# Editing a minibinder against a Pseudomonas diguanylate cyclase

The surface this 71-residue minibinder covers on a Pseudomonas diguanylate cyclase combines an exposed strand, two helices and a loop, with arginines scattered among hydrophobic side chains. Every structure and binding outcome here comes from computation, not measurement.

Target sequence: MPKSGSLFQTILSRLLEQTLSTEHDGVALVMLDIDHFKQFNDQYGHPLGDRVLQHVGQLLRDLLPVRAMAARYGSEEFCIILRDCLDNATAYAFAEQLRLKIQSLRIKVRRTDEVLDSITASFGFTLAEQGDTLETLLTRADDALYQAKRDGRNQVSPTPSETALSA

Starting binder: MKKNYMIIYPEISPKFSLEDLQDMYNIIKIIVELLKEKGDEYKEALKEAEKDLKEAKKLIIEKKKENKKKQ

Here is the predicted structure of the unmutated complex.
Amino acid sequence: MPKSGSLFQTILSRLLEQTLSTEHDGVALVMLDIDHFKQFNDQYGHPLGDRVLQHVGQLLRDLLPVRAMAARYGSEEFCIILRDCLDNATAYAFAEQLRLKIQSLRIKVRRTDEVLDSITASFGFTLAEQGDTLETLLTRADDALYQAKRDGRNQVSPTPSETALSA
Amino acid sequence: MKKNYMIIYPEISPKFSLEDLQDMYNIIKIIVELLKEKGDEYKEALKEAEKDLKEAKKLIIEKKKENKKKQ
Repeated sequence: MPKSGSLFQTILSRLLEQTLSTEHDGVALVMLDIDHFKQFNDQYGHPLGDRVLQHVGQLLRDLLPVRAMAARYGSEEFCIILRDCLDNATAYAFAEQLRLKIQSLRIKVRRTDEVLDSITASFGFTLAEQGDTLETLLTRADDALYQAKRDGRNQVSPTPSETALSA
Repeated sequence: MKKNYMIIYPEISPKFSLEDLQDMYNIIKIIVELLKEKGDEYKEALKEAEKDLKEAKKLIIEKKKENKKKQ
């Protein structure tokens, strides 16, 4: 539980407000949460959990488009701002690529050479609409993340068929 | 431990266009200003952002020189 979570939200709020006020193109907000992370830490210890977070952070640094940014939103959550993101298909493709990369992470337990390949994450995203604030975007993305978890985790919500229905 | 992934943006690279480097510079500048307001608790994140800000500025200058030579 980050005791400075208000700082992360302040930075995200300022960056998102600047992004929304920029007269360019669509914005997507993507939330991710590492599946069963508390159980992972209980089983393997917090130092190994911290390595998982470091790997996810590095994946984000490697995969973010040039105009995108991300931040830790909570102890096991990341929030991503995608700029120049005009449709649900583009946001879905980014989140799905990241999901597959996280699923492919190979975290080695140093003494046993065991490779842990069960780390997955769930994703929720939304596109910004006229009149959105940081709060409405975060709520909608968080609701989508919750749906991904309810649908069995290790997936992105909404799916392409779901966005066709919500038109 | 080593990296603090509180705020993440793409790694500064000479492959980025001048326009993209300028955009990244402006975003990182905002991040630096906000981190300075929060004091020593975020000292490592501030150091990393300031380093990236300097690198972005260096590459912007180099890209401007390249564009002048190709006129």

Each trial edits the baseline, the best design so far, and its edits carry forward only if they improve the prediction.

## Tyr5Pro/Asp52Glu

What does Tyr5Pro/Asp52Glu do to the starting design? It comes out behind in the prediction. The binder's loop residue Tyr5 rests against target Gln54, Gly57 and Gln58, hydrogen bonding to the last. Proline gives this up, and a new salt bridge from binder Glu52 to target Arg61 apparently cannot compensate.

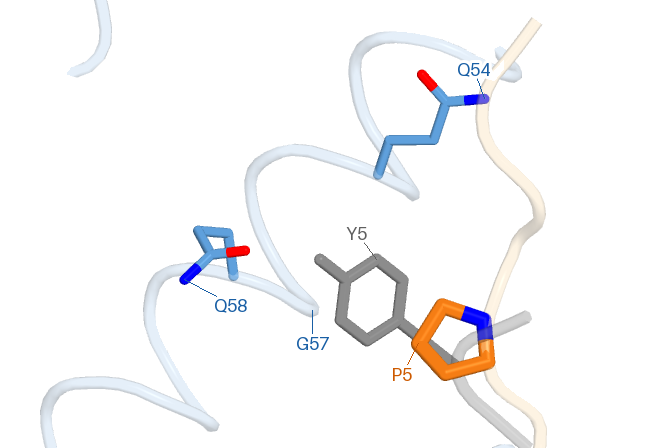
Tyr5Pro near target Gln54, Gly57 and Gln58, with the old side chain gray, the new one orange and target residues blue. Only one of the repeated predictions is pictured each time, with dashes for its possible hydrogen bonds; a bond that most other predictions lack is treated as absent in the text.

## Tyr5Leu/Pro10Trp

How does Tyr5Leu/Pro10Trp fare? Predicted affinity is much lower. Binder Pro10 sits against target Leu64 and Val66, whereas tryptophan meets target Met69 in a shifted pose. Binder Leu5 only grazes target Arg72, and binder Met6 loses its backbone hydrogen bond to that arginine.

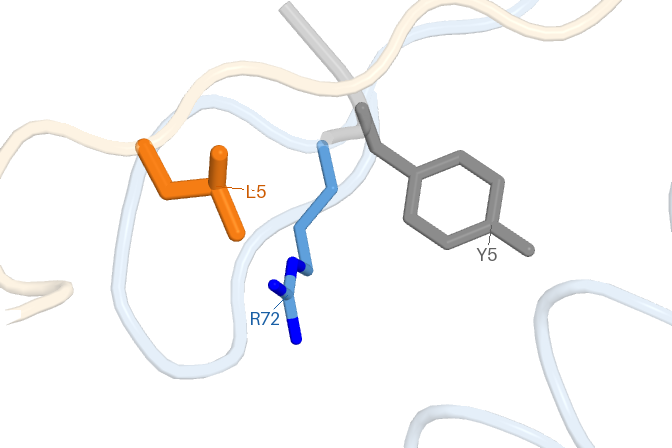
Tyr5Leu near target Arg72, with the old binder laid onto the new pose.

## Pro10Trp/Asp23Trp/Tyr42Val

What about Pro10Trp/Asp23Trp/Tyr42Val? The calculation strongly disfavors it. Binder Trp23 cannot make aspartate's salt bridges to target Arg67 and Arg83, and binder Val42 scarcely reaches target Leu7. The pose shifts again, suggesting that tryptophan is too bulky for proline's place.

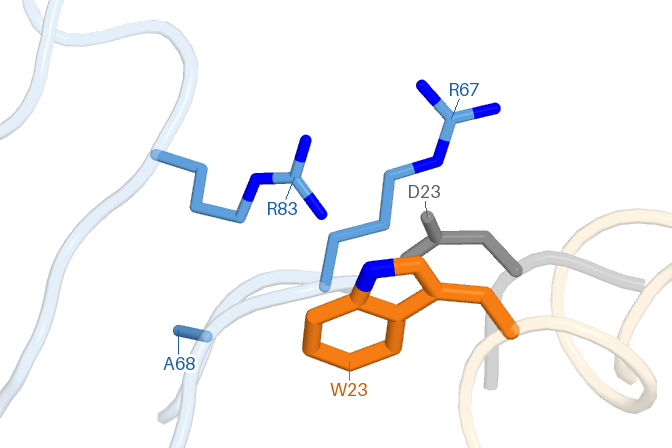
Asp23Trp beside target Arg67, Ala68 and Arg83.

## Ile8Lys/Pro10Ala

Does Ile8Lys/Pro10Ala help? It is far inferior by the score. Ile8, on the binder's strand, nestles among target Leu60, Arg61, Leu64, Ala70 and Phe78. Lysine keeps the backbone hydrogen bond to Ala70 but little of that packing, and its charge probably suits the greasy pocket poorly. Binder Ala10 only brushes the target loop.

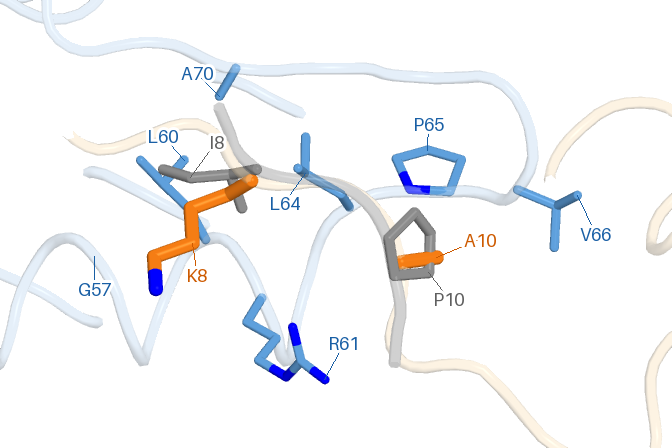
Ile8Lys/Pro10Ala among target Leu60, Leu64, Val66 and Ala70.

## Lys38Arg/Ala49His

What comes of Lys38Arg/Ala49His, one edit in each binder helix? The pair is predicted to be beneficial and joins the baseline. Arginine contacts target Leu7 as lysine does, and position 49 has no lasting target contact either way, so local contacts don't explain the gain. Elsewhere, binder Tyr5 trades its earlier partners for target Leu7, while binder Met6 and Ile7 gain target Phe78 and Met69, respectively.

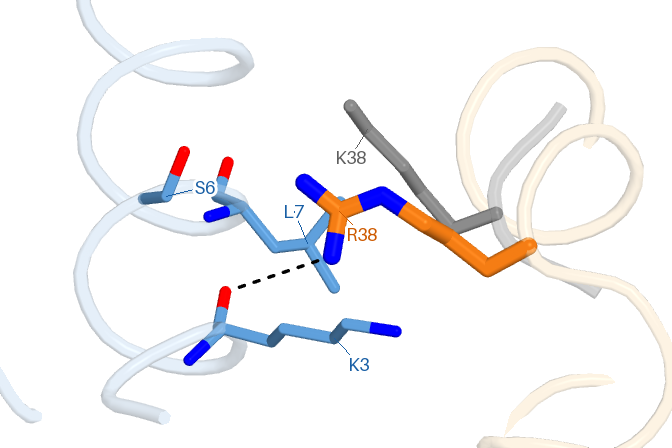
Lys38Arg near target Lys3, Ser6 and Leu7.

## Glu11Pro/Phe16Tyr/Ile27Met

Where does Glu11Pro/Phe16Tyr/Ile27Met land? It comes out ahead in the prediction and becomes the baseline. The three positions keep their respective target partners, Arg61, Val66 and Leu15, while binder Ile31 picks up target Met69. Proline may stiffen the loop, and flexible methionine may fit more snugly, but no edit can be credited alone.

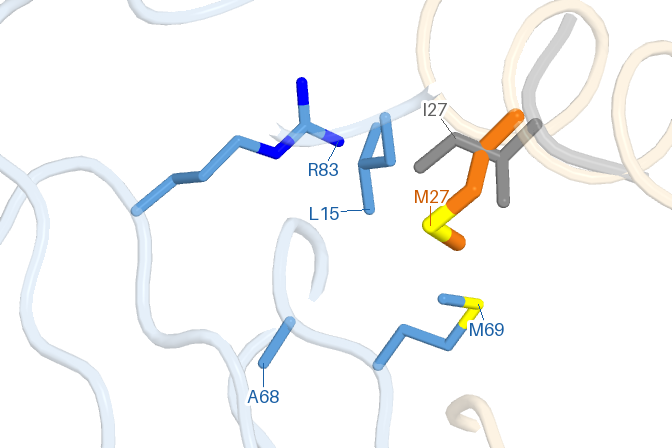
Ile27Met with target Leu15, Ala68, Met69 and Arg83.

## Ile8Tyr/Tyr9Phe/Pro10Leu

Is Ile8Tyr/Tyr9Phe/Pro10Leu an improvement? No, predicted affinity falls sharply. Binder positions 8 and 10 both lose their packing against target Leu64, although the backbone bond to target Ala70 survives. Position 9 makes only glancing contact before and after, so the other two edits seem likelier causes.

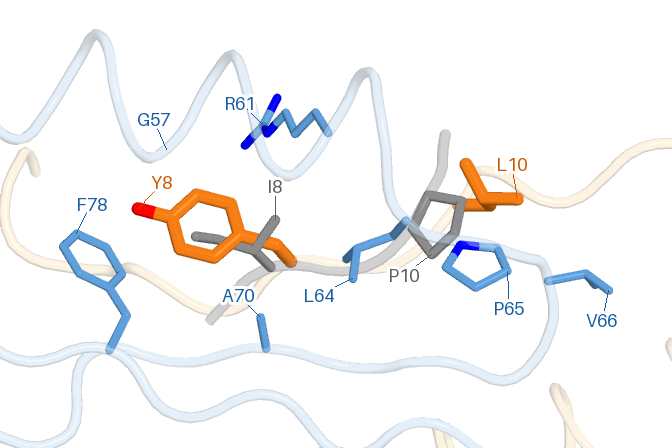
Ile8Tyr/Pro10Leu among target Arg61, Leu64, Val66 and Phe78.

## Ile8Phe/Lys65Ile

And Ile8Phe/Lys65Ile? The calculation disfavors it. Binder position 65 makes no stable target contact in either form. Binder Phe8 keeps most of isoleucine's partners but, like tyrosine, misses target Leu64, suggesting that shape matters in this pocket as well as hydrophobicity.

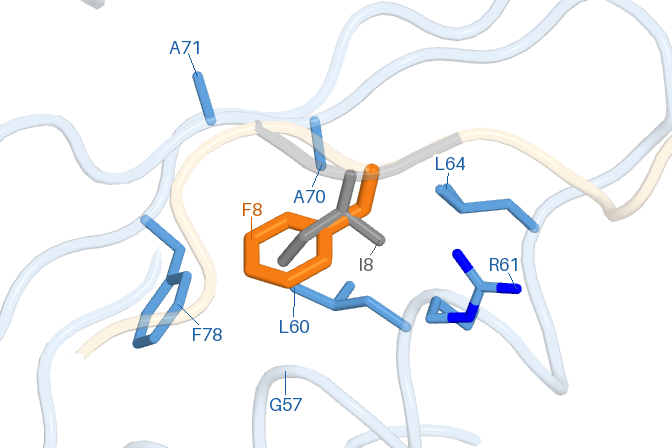
Ile8Phe among target Leu60, Leu64, Ala70 and Phe78.

## Asn4Thr/Tyr5Arg/Ile8Pro

What follows from Asn4Thr/Tyr5Arg/Ile8Pro? The set is predicted to be highly deleterious. Threonine loses asparagine's hydrogen bond to target Arg72. Arginine abandons target Leu7 and Phe8 and brings its positive charge near target Arg61. Proline fills less of the pocket, packing only against target Leu60 and Ala70.

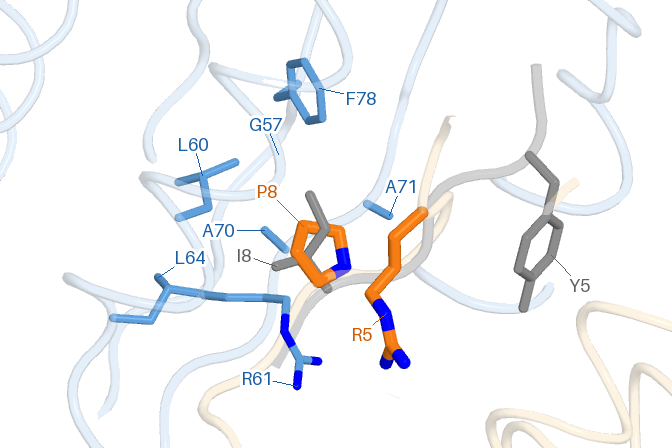
Tyr5Arg/Ile8Pro with target Leu60, Arg61, Ala70 and Phe78.

## Pro11Ser/Asp20Tyr/Asp23Glu

How does Pro11Ser/Asp20Tyr/Asp23Glu compare? It falls far behind in the prediction. Serine hardly reaches target Arg61, and tyrosine forfeits a salt bridge to target Arg67. Glutamate pairs with both target Arg67 and Arg83, but binder Ile7, Ile8 and Met24 each lose a hydrophobic contact, which may outweigh that gain.

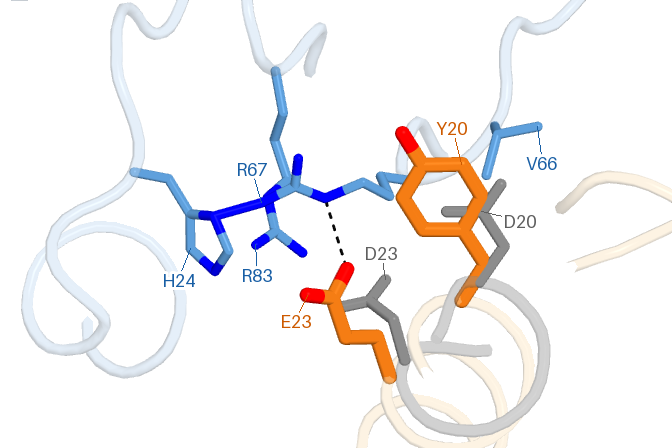
Asp20Tyr/Asp23Glu near target Val66, Arg67 and Arg83.

## Met6Glu/Leu34Ala/Arg38Pro

Does Met6Glu/Leu34Ala/Arg38Pro pay off? Predicted affinity is lower. Glutamate exchanges packing against target Leu53, Gln54 and Phe78 for a salt bridge with target Arg72. In the binder's first helix, alanine loses target Thr10 and Arg14, while proline lets go of target Leu7 and may strain the helix.

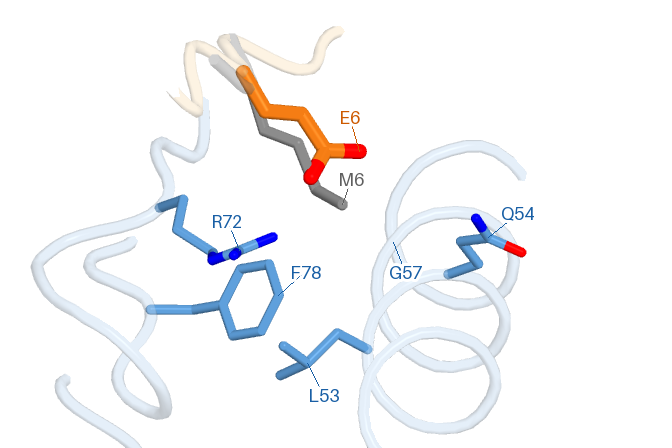
Met6Glu among target Leu53, Gln54, Arg72 and Phe78.

## Tyr16Phe/Asp20Glu/Leu34Gln

What is the effect of Tyr16Phe/Asp20Glu/Leu34Gln? It is predicted to be neutral, so the baseline stays. Either aromatic ring covers target Val66, and glutamine retains target Thr10 and Ile11, though not Arg14. Binder position 20 loses its salt bridge to target Arg67, but binder Asp23 gains one, perhaps compensating.

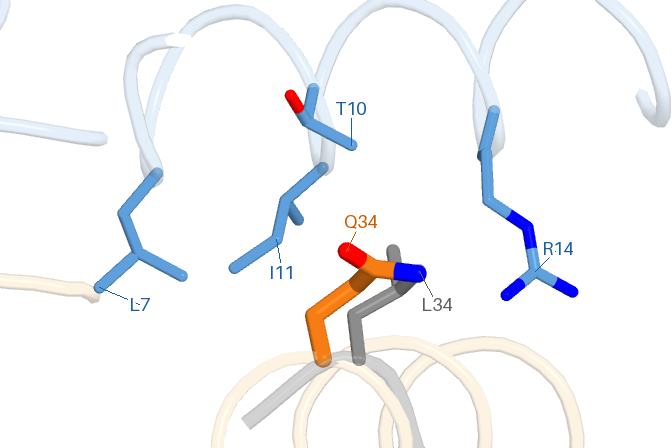
Leu34Gln beside target Leu7, Thr10, Ile11 and Arg14.

## Asn4Arg/Ile7Leu/Arg38Glu

Can Asn4Arg/Ile7Leu/Arg38Glu beat the baseline? It is inferior by the score. Binder Arg4 replaces a hydrogen bond to target Arg72 with likely charge repulsion. Leucine on the binder's strand keeps target Ile11 and Met69 but loses Phe8 and Ala71. Glutamate still touches target Leu7.

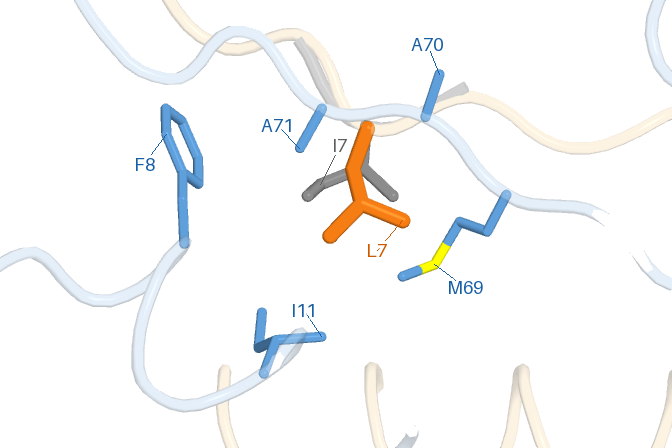
Ile7Leu among target Phe8, Ile11, Met69 and Ala71.

## Ile7Ala/Leu35Ile

What happens with Ile7Ala/Leu35Ile? The pair is predicted to be deleterious. Alanine seems too short to span the hydrophobic surface of target Phe8, Ile11, Met69 and Ala71. In the binder's first helix, Ile35 gives up target Leu7 and merely skims target Ile11.

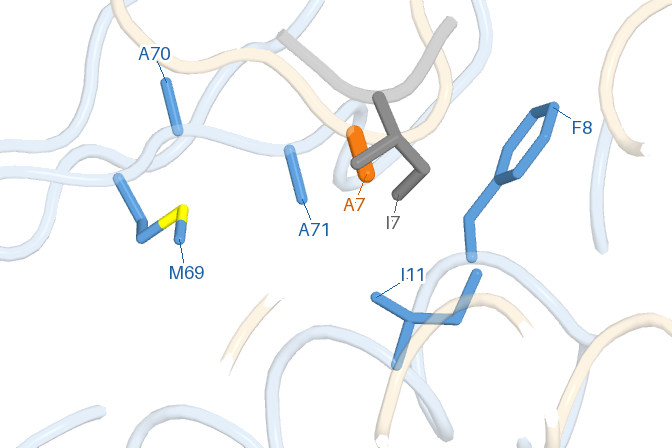
Ile7Ala among target Phe8, Ile11, Met69 and Ala71.

## Pro10Ala/Asp23Leu/Ile31Glu

How about Pro10Ala/Asp23Leu/Ile31Glu? It is heavily disfavored by the calculation. Alanine has only faint contact with target Leu64 and Val66, and leucine cannot form the salt bridge to target Arg83. Glutamate loses target Met69 and sets a charge against nonpolar target Ile11. All three could contribute.

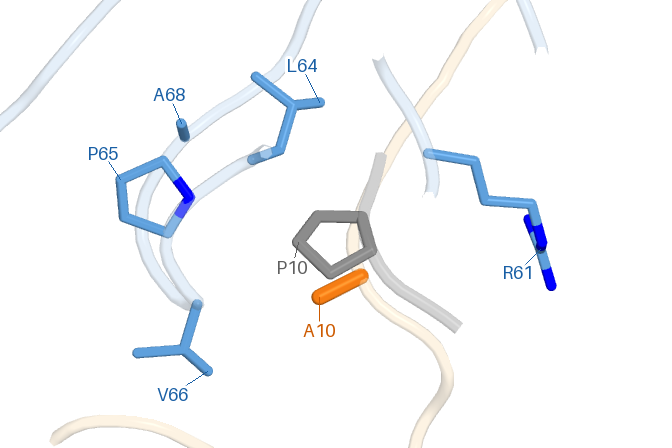
Pro10Ala beside target Leu64, Pro65 and Val66.

## Glu19Met/Arg38Gln/Tyr42Leu

Where does Glu19Met/Arg38Gln/Tyr42Leu leave the design? Predicted affinity is far lower. Binder position 19 has little contact to lose, and positions 38 and 42 still meet target Leu7, so local contacts don't explain the drop. Farther away, binder Tyr5 and Met6 lose target Phe8 and Phe78, respectively.

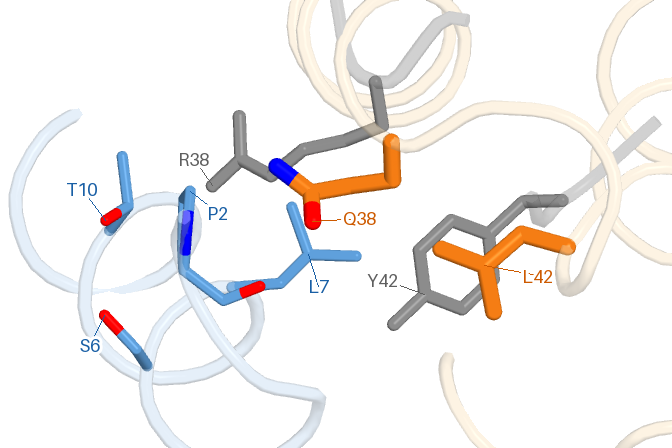
Arg38Gln/Tyr42Leu near target Pro2, Ser6, Leu7 and Thr10.

## Met6Asn/Met24Ile/Tyr42Glu

What does Met6Asn/Met24Ile/Tyr42Glu bring? It comes out about level in the prediction and is not kept. Asparagine packs against target Phe8 and Arg72 while preserving the backbone bond to the latter. Isoleucine still covers target Val66, and glutamate meets target Phe8 instead of Leu7. New contacts may offset those lost.

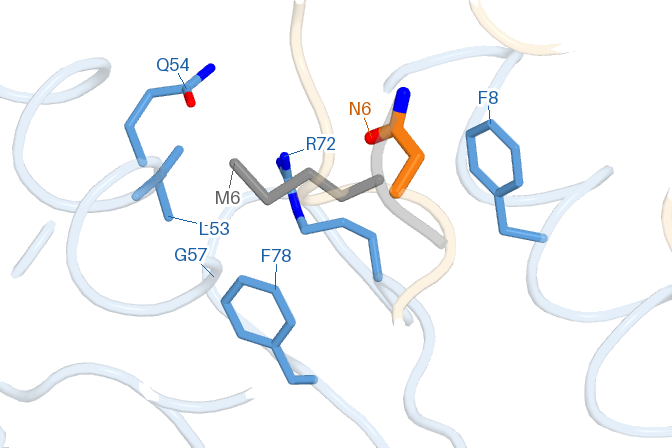
Met6Asn with target Phe8, Leu53, Gln54, Arg72 and Phe78.

## The resulting design

The best design carries Glu11Pro/Phe16Tyr/Ile27Met/Lys38Arg/Ala49His. It is superior to the start by the score, and its interface is predicted with confidence.

Final binder: MKKNYMIIYPPISPKYSLEDLQDMYNMIKIIVELLKERGDEYKEALKEHEKDLKEAKKLIIEKKKENKKKQ

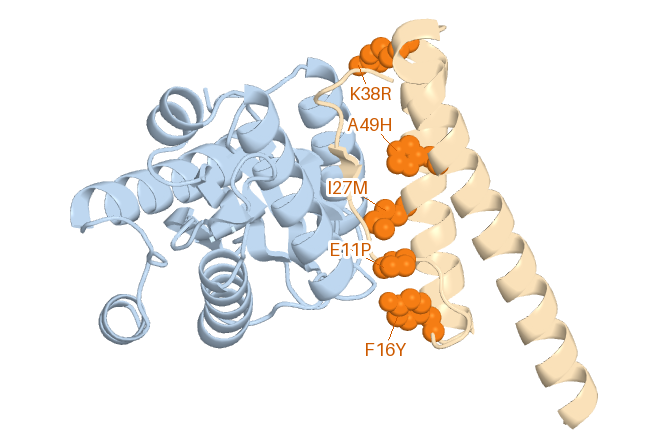
The final complex, with the target pale blue, the binder pale orange and side chains that differ from the start as orange spheres.

## What this target wants

The predictions favor a binder strand whose positions 6 and 8 make backbone hydrogen bonds to target Arg72 and Ala70. Isoleucine is preferred at binder position 7, against target Phe8, Ile11 and Met69, and at position 8, among target Leu60, Leu64 and Phe78. Proline at position 10 covers target Leu64 and Val66. Every trial replacing one of these three falls behind, though always with other edits present.

Around this core, the favored designs put an acid at binder position 23 near target Arg67 and Arg83, and an aromatic ring at 16 against target Val66. Hydrophobic side chains at binder positions 27, 31 and 35 line the target's first helix. Binder Pro11 and Arg38 belong to beneficial sets but are never tested alone, while positions 6, 34 and 42 accept some polar replacements.

The calculations argue against a charge, an aromatic ring or proline at binder position 8, against shrinking or enlarging position 10, and against arginine at positions 4 and 5, where it approaches the target's own arginines. Extra salt bridges do not appear to make up for lost hydrophobic packing.